Client: The target is protein Simiate-like isoform X1 from Limulus polyphemus: MDKMRIVDFFPCVWERYYTPYFVVDQSISGDQCILFHSNGICVTTIAPSHPLFTKEKEIDSVDFQSRLNNQVSGRWKKGGQVMKPESPLCVIKCKDGTGFTIYSRVHGTLIEINKSLMDNPSLLVKKPWSDGYIAVILPPLHKSENQKKNLLSLESYQKLERVKRSSTT

The starting design is a 63-residue minibinder: MKDYKEKKKRETKKGIIIYTPGYVDGRFFILIHLNGELHPYLNFPSKKDQKKTVKEIIELLNQ

Computed backbone of the complex, before any changes:
């Protein structure tokens, strides 16, 4: 069966299995993108309109603070930390002194933070849809679809004035 | 209290995978990192099915 080929099993994940949703944040925190996998798992990233891209800021560090202690497996640990949309995930500290707080933007359990950003923070802007993601969050089953109602679709996001000026075709 | 190393690493013909099996809110999951891509798998009916799926993925990657 041709569908068992490695290409069919591991396609480009972003475009084939994830649907992007967006949060516009006119504060210093900046716009975010939440990638919803078809199975309901969410991956947090920053949006193309985030000041890290539009202002070309150089990142000094990514500070996950208490999210470093998150554990979702193992005999001796509680389940993962519970996130609300306003729950902070990390602070991105830039070399010019600017800080951006990145929030969960969804309800769910924190499954993983991308600890590679602590060793190589530039991944966040160089490979935001692969090695540079921020966190993986598993929404409750009953909230997965309803949460999308509070987020901007790609179509709605692209219609925003500041996004239209960022050269999307 | 000891830290468990939840991520597991395997070399395959298609690359190095790093995978994390887990369980949260009554749902078994696997996070697979391969070639810079994140492939989450969810909704296994049991831990046995979760482990079987990991084995099948590794076998497929070695073909």
């Amino acid at each position: 069966m041709d569908k068992m080929r490695i290409v069919d099993f591991f396609p480009c994940v972003w475009e084939r299995y994830y649907t992007p949703y967006f949060v516009v944040d006119q504060s210093i925190s900046g716009d975010q993108c939440i990638l919803f996998h078809s199975n309901g798992i969410c991956v947090t990233t920053i949006a193309p309109s985030h000041p890290l891209f539009t202002k070309e800021k150089e990142i000094d560090s990514v500070d996950f603070q208490s999210r470093l202690n998150n554990q979702v497996s193992g005999r001796w640990k509680k389940g993962g930390q519970v996130m609300k949309p306003e729950s902070p995930l990390c602070v991105i500290k830039c070399k010019d002194g600017t800080g951006f707080t990145i929030y969960s933007r969804v309800h769910g359990t924190l499954i993983e933070i991308n600890k590679s950003l602590m060793d190589n923070p530039s991944l966040l802007v160089k490979k935001p849809w692969s090695d540079g993601y921020i966190a993986v969050i598993l929404p409750p089953l009953h909230k997965s679809e309803n949460q999308k109602k509070n987020l901007l679709s790609l179509e709605s996001y692209q219609k925003l004035e500041r996004v239209k000026r960022s050269s999307t075709t | 209290m000891k830290d468990y190393k939840e991520k597991k690493k395997r070399e395959t013909k298609k690359g190095i995978i790093i995978y994390t099996p887990g369980y949260v809110d009554g749902r078994f999951f696997i996070l697979i990192h391969l070639n810079g891509e994140l492939h989450p798998y969810l909704n296994f009916p049991s831990k046995k099915d979760q482990k079987k799926t990991v084995k099948e993925i590794i076998e497929l990657l070695n073909q």

What does the site look like?

Consultant: It centres on target strands bearing hydrophobic I41, I111 and L138, alongside polar T109 and E112 and bordered by loops. The binder meets it with three strands and nearby loops. Every structure and outcome here is a prediction, with no binding experiment behind it.

Client: What happens with R27K+H39L?

Consultant: This variant scores below the start, which remains the incumbent, our best design so far. Binder R27, in strand 3, lies against target L138 and L141 and hydrogen-bonds to the P139 backbone, while binder H39 in strand 4 has no stable partner. The variant has no reliable pose. Lysine keeps the charge but may lack arginine's reach, though either mutation could be responsible.

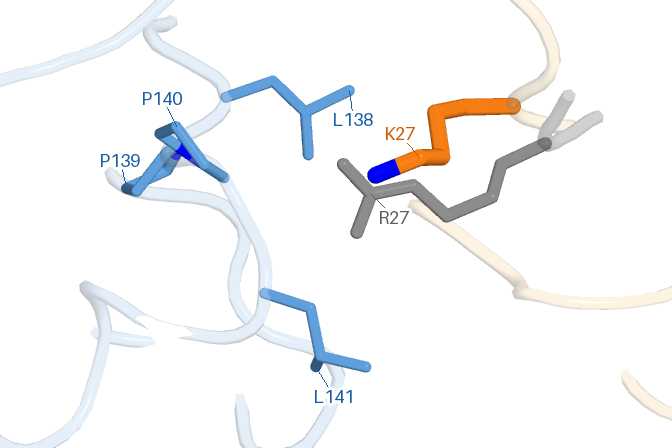
R27K beside target L138, P139 and L141, with the old side chain gray, the new one orange and target residues blue. Only one of the repeated predictions is pictured each time, with dashes for its possible hydrogen bonds; a bond that most other predictions lack is treated as absent in the text.

Client: And E6Y+H33R?

Consultant: Predicted affinity falls. The binder's loop residue E6 touches target S73, and its H33, in strand 3, hydrogen-bonds to target E112 and Y133. The variant's placement is uncertain. Arginine might seem suited to a glutamate, yet it may be too long here; its effect cannot be separated from that of E6Y.

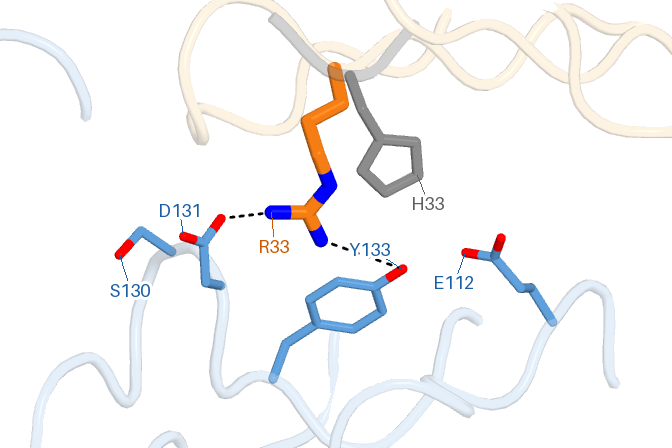
H33R near target E112, S130, D131 and Y133.

Client: What about K51Y?

Consultant: It scores about level, so the incumbent stays. Neither lysine nor tyrosine at this position in the binder's helix engages the target steadily, although the pose moves.

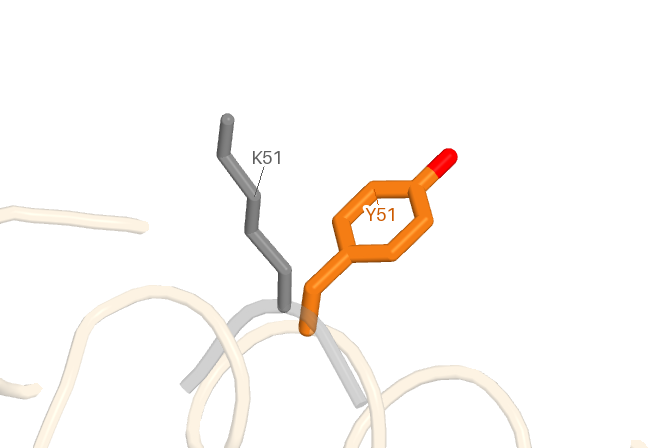
K51Y, with no target residue near enough to draw.

Client: How does L31F fare?

Consultant: It comes out far behind in the prediction. Binder L31, in strand 3, rests against target I111 and E112. With phenylalanine no dependable pose emerges, suggesting that a rigid ring is too bulky for the space leucine fills.

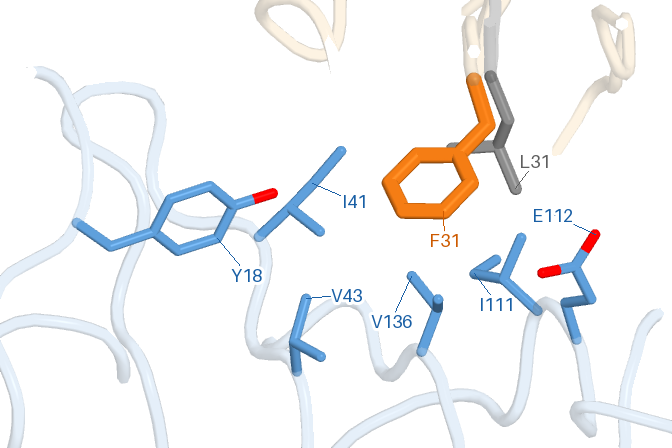
L31F laid onto the earlier pose, among target I41, V43, I111, E112 and V136.

Client: And F29M+L42E?

Consultant: This is a much poorer predicted binder, and it cannot be placed with confidence. Binder F29 in strand 3 covers target V72 and I111; binder L42 in strand 4 meets target N39, I41 and L138. Burying a carboxylate there is probably costly, but losing the aromatic ring may also matter.

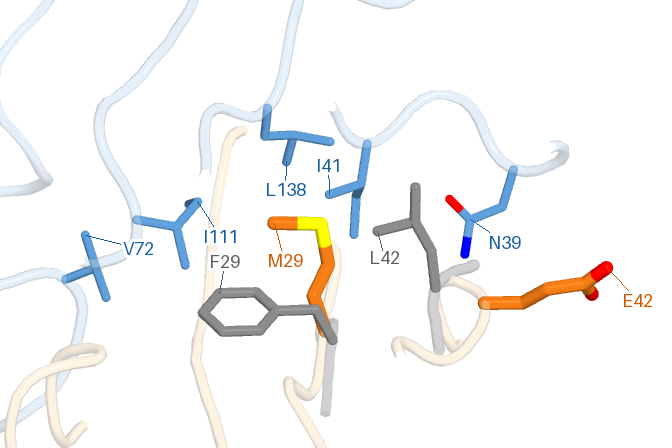
L42E and F29M laid onto the earlier pose, with target N39, I41, V72, I111 and L138.

Client: What does R27Y do?

Consultant: Predicted affinity falls sharply, leaving no trustworthy pose. Tyrosine probably cannot copy the way arginine stretches along target L138 and L141 while donating a hydrogen bond to the P139 backbone.

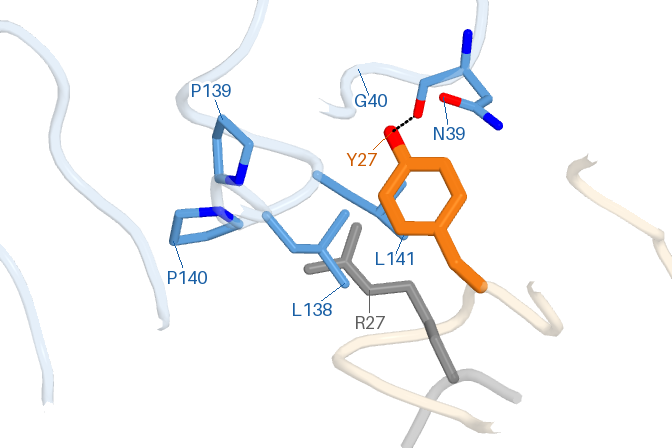
R27Y near target N39, L138, P139 and L141.

Client: And K5W?

Consultant: It scores above the start and becomes the incumbent. K5, in a binder loop, has no lasting contact. W5 lies against target S73, G74 and K77, with backbone hydrogen bonds to S73 and G74. The broad indole plausibly holds these loops together, outweighing the lost contact between binder P40 and target Y18.

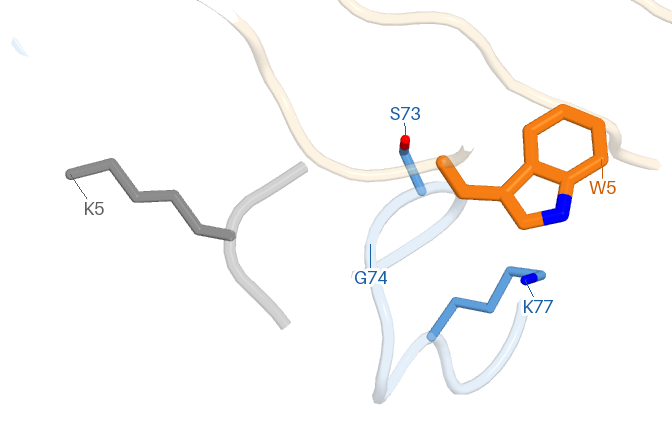
K5W with target S73, G74 and K77, the old binder laid onto the new pose.

Client: With W5 in place, what about L42V?

Consultant: It is expected to reduce affinity. Valine keeps target N39 and I41 but no longer reaches L138. The binder also moves, and its W5 leaves target K77. In this background, the shorter side chain seems to cost useful packing.

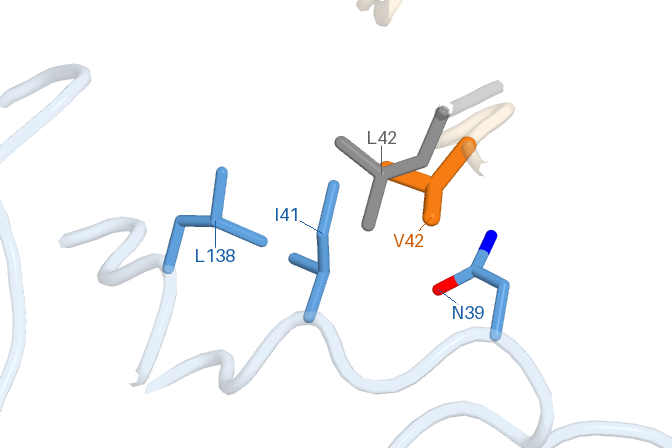
L42V beside target N39, I41 and L138.

Client: How about E6D+T20V+L38R+L42I?

Consultant: That variant scores far below the incumbent and has no reliable pose. Beforehand, binder E6 touches target R75, binder T20 in strand 2 has no steady partner, and binder L42 meets target N39, I41 and L138. Binder L38 in strand 4 hydrogen-bonds through its backbone to target Y18. Arginine there may force charge into a tight space, but no mutation is isolated.

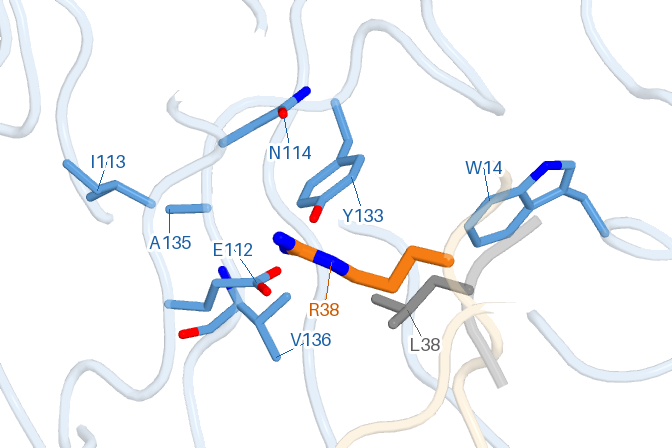
L38R laid onto the earlier pose, near target W14, E112, Y133 and V136.

Client: And V24Q?

Consultant: It comes out behind in the prediction. Binder V24, in strand 2, sits against target T109 and I111. Glutamine hydrogen-bonds to T109 and trades I111 for L138, while binder D25 loses its own bond to T109. As the pose changes, binder W5 moves from target G74 and K77 to G80 and I111. The new polar contact apparently does not repay what is displaced.

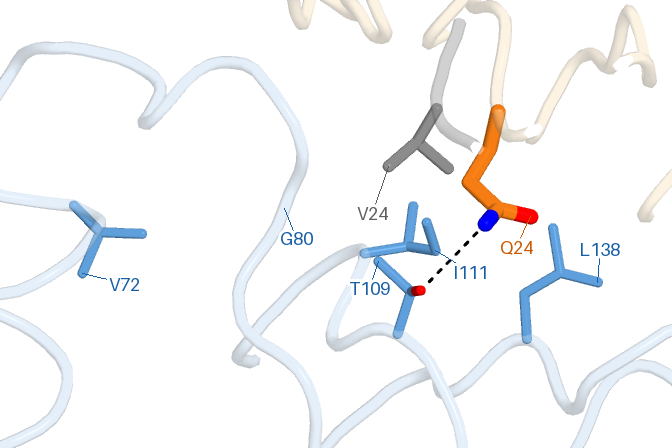
V24Q among target V72, G80, T109, I111 and L138.

Client: What of V24I+L42V?

Consultant: This is a poorer predicted binder. Binder I24 keeps target I111 and exchanges T109 for L138, which binder V42 gives up. In the altered pose, binder D25 loses its bond to target T109, and binder W5 swaps target G74 for G80. L42V alone also falls behind, so isoleucine need not be the cause.

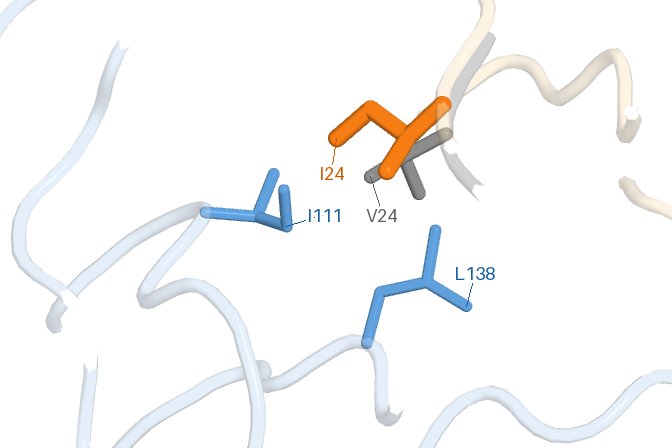
V24I with target I111 and L138, the old binder laid onto the new pose.

Client: And E6D+E37Y+L42V+K51Y?

Consultant: Predicted affinity rises, and all four mutations join the incumbent. In strand 4, binder E37 touches only target V13, whereas Y37 spreads across V13, W14 and S130. Binder V42 retains target L138 this time, and binder Y23 gains a backbone hydrogen bond with target V72. Binder D6 lets go of target R75, and binder Y51 has no steady partner. The wider aromatic contact at 37 is a plausible explanation, but the gain belongs to the combination.

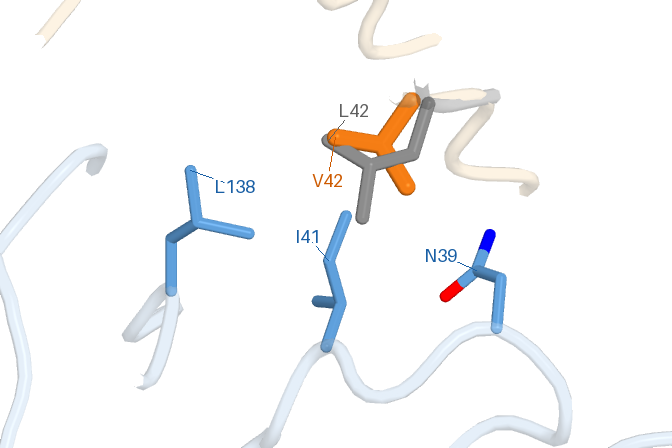
L42V alongside target N39, I41 and L138.

Client: What does F29I do to that design?

Consultant: It scores below the incumbent. Isoleucine keeps target I111 but loses V72. Binder Y23 also loses its bond to target V72, and binder V42 parts from target L138. Phenylalanine probably spans this hydrophobic surface better than a shorter, branched side chain.

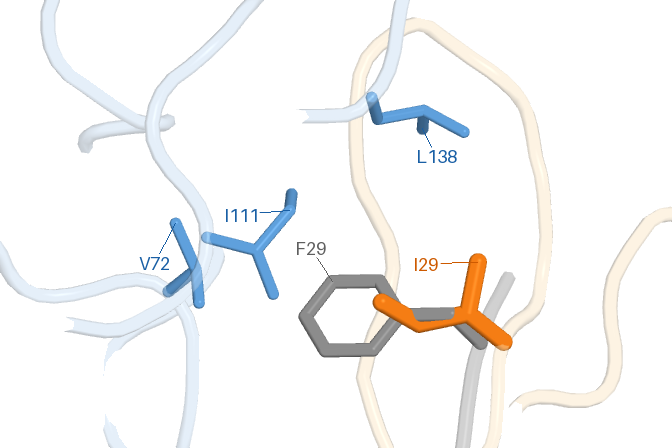
F29I near target V72, I111 and L138.

Client: And G22A+D25N+R27L+L38I?

Consultant: These are expected to reduce affinity greatly. Binder L27 keeps target L141 but loses L138 and the P139 hydrogen bond. Binder I38 preserves its backbone bond to target Y18 while moving from V136 to V43 and Y133. Binder A22 in strand 2, like glycine, only grazes the target, and loop residue N25 still bonds to target T109. Binder Y23 and F29 also lose target V72, and binder L31 loses target I111. Removing arginine is a likely contributor, given R27Y, though the blame may be shared.

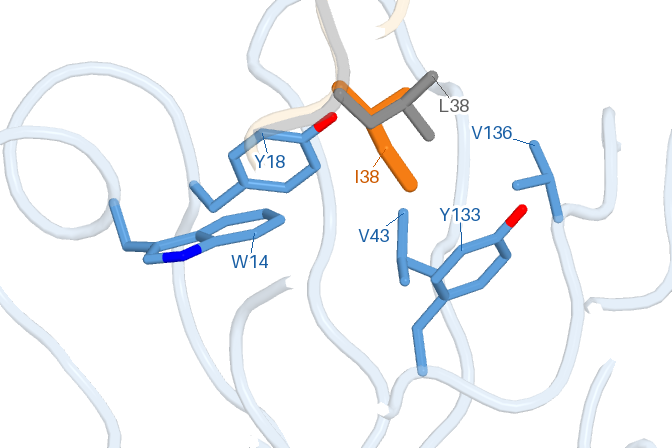
L38I among target W14, Y18, V43, Y133 and V136.

Client: How does W5K+V24I compare?

Consultant: Predicted affinity falls. Binder W5 rests on target G74, which lysine merely brushes. Binder I24 keeps target G79 and T109 but loses V72, as do binder Y23 and F29. Undoing K5W probably contributes, since that mutation helps on its own.

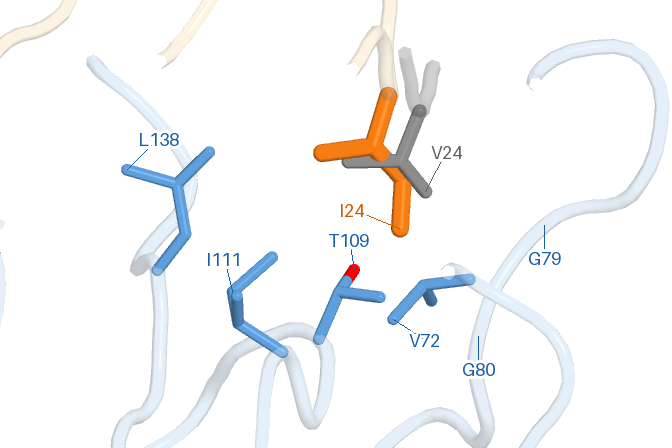
V24I near target V72, G79, T109 and I111.

Client: And V24I+D25N?

Consultant: This pair comes out ahead in the prediction and is carried forward. Binder I24 keeps target T109 and exchanges V72 and G79 for W76 and I111; binder N25 preserves the T109 hydrogen bond without a charge. The binder resettles, its W5 and H33 gaining packing against target E112 while contacts with target G74 and V72 lapse. Both mutations also appear in variants that fall behind, so their value seems to depend on context.

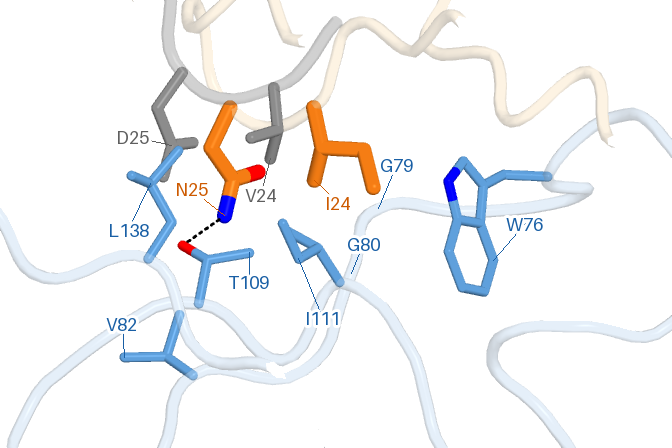
V24I and D25N with target W76, G79, T109 and I111.

Client: What about W5E?

Consultant: It scores far below the incumbent. Binder W5 now lies against target Q71, W76 and E112 and hydrogen-bonds to the I111 backbone. Glutamate keeps none of this. The pose changes and binder H33 loses target E112, although binder K7 forms a salt bridge with it. A small acidic side chain presumably cannot replace the indole's surface, and may be repelled by E112.

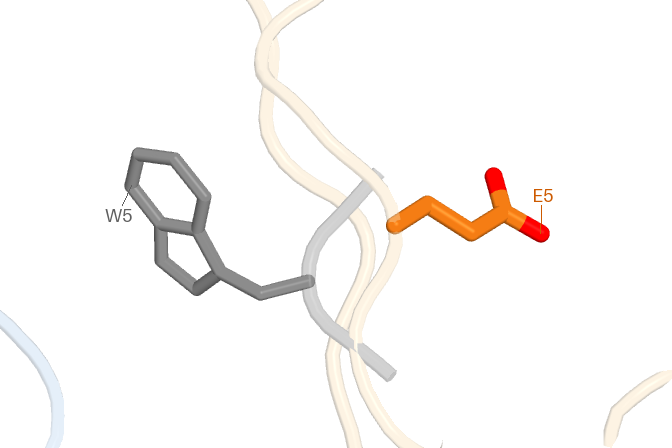
W5E, the old binder laid onto the new pose, with no target residue near enough to draw.

Client: And N43D?

Consultant: It is a better predicted binder and becomes the incumbent. At this binder loop position, asparagine and aspartate both only skim target L141. The mutation adds a negative charge, but the contacts do not explain the gain.

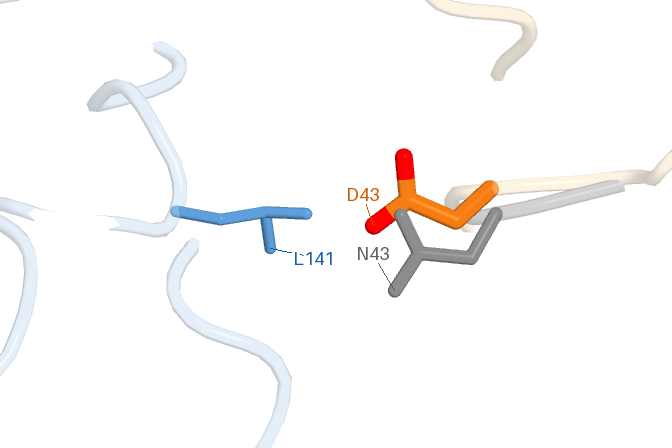
N43D beside target L141.

Client: Which design is best overall?

Consultant: The one carrying K5W+E6D+V24I+D25N+E37Y+L42V+N43D+K51Y. It scores far above the start, and its interface is confidently predicted: MKDYWDKKKRETKKGIIIYTPGYINGRFFILIHLNGYLHPYVDFPSKKDQYKTVKEIIELLNQ

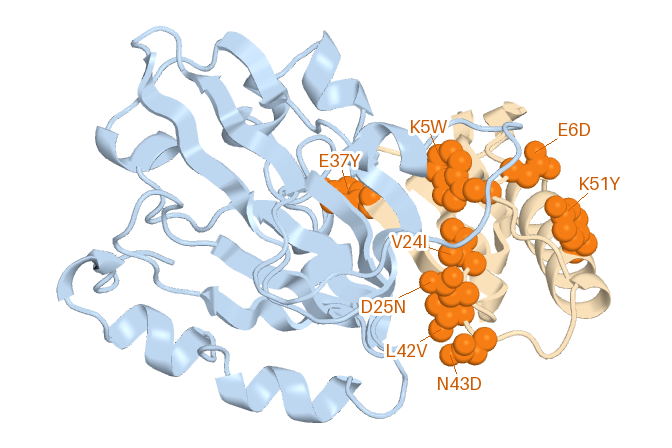
The final complex, target pale blue and binder pale orange, with side chains that differ from the start as orange spheres.

Client: So what does this target want from a binder?

Consultant: The predictions favor a closely fitted hydrophobic centre, with binder I24, F29 and L31 around target I111, and binder P40 and V42 against target I41. Hydrogen bonds surround it: binder N25 to target T109, binder R27 to the target P139 backbone, binder H33 to target E112 and Y133, and the backbones of binder L38 and P40 to target Y18 and N39 respectively.

At the edges they favor aromatic side chains. Binder W5, against target Q71 and E112, has direct support from single mutations. Binder Y37, over target P11, V13 and S130, is supported only in combination, as are binder I24, N25 and V42. Aspartate at binder position 43 helps for no evident reason.

In the binder, the predictions argue against replacing R27 or W5, enlarging L31 to phenylalanine, shrinking F29 to isoleucine, or putting glutamine at 24. Charged side chains at 38 and 42 also look risky, although that evidence comes only from combined mutations.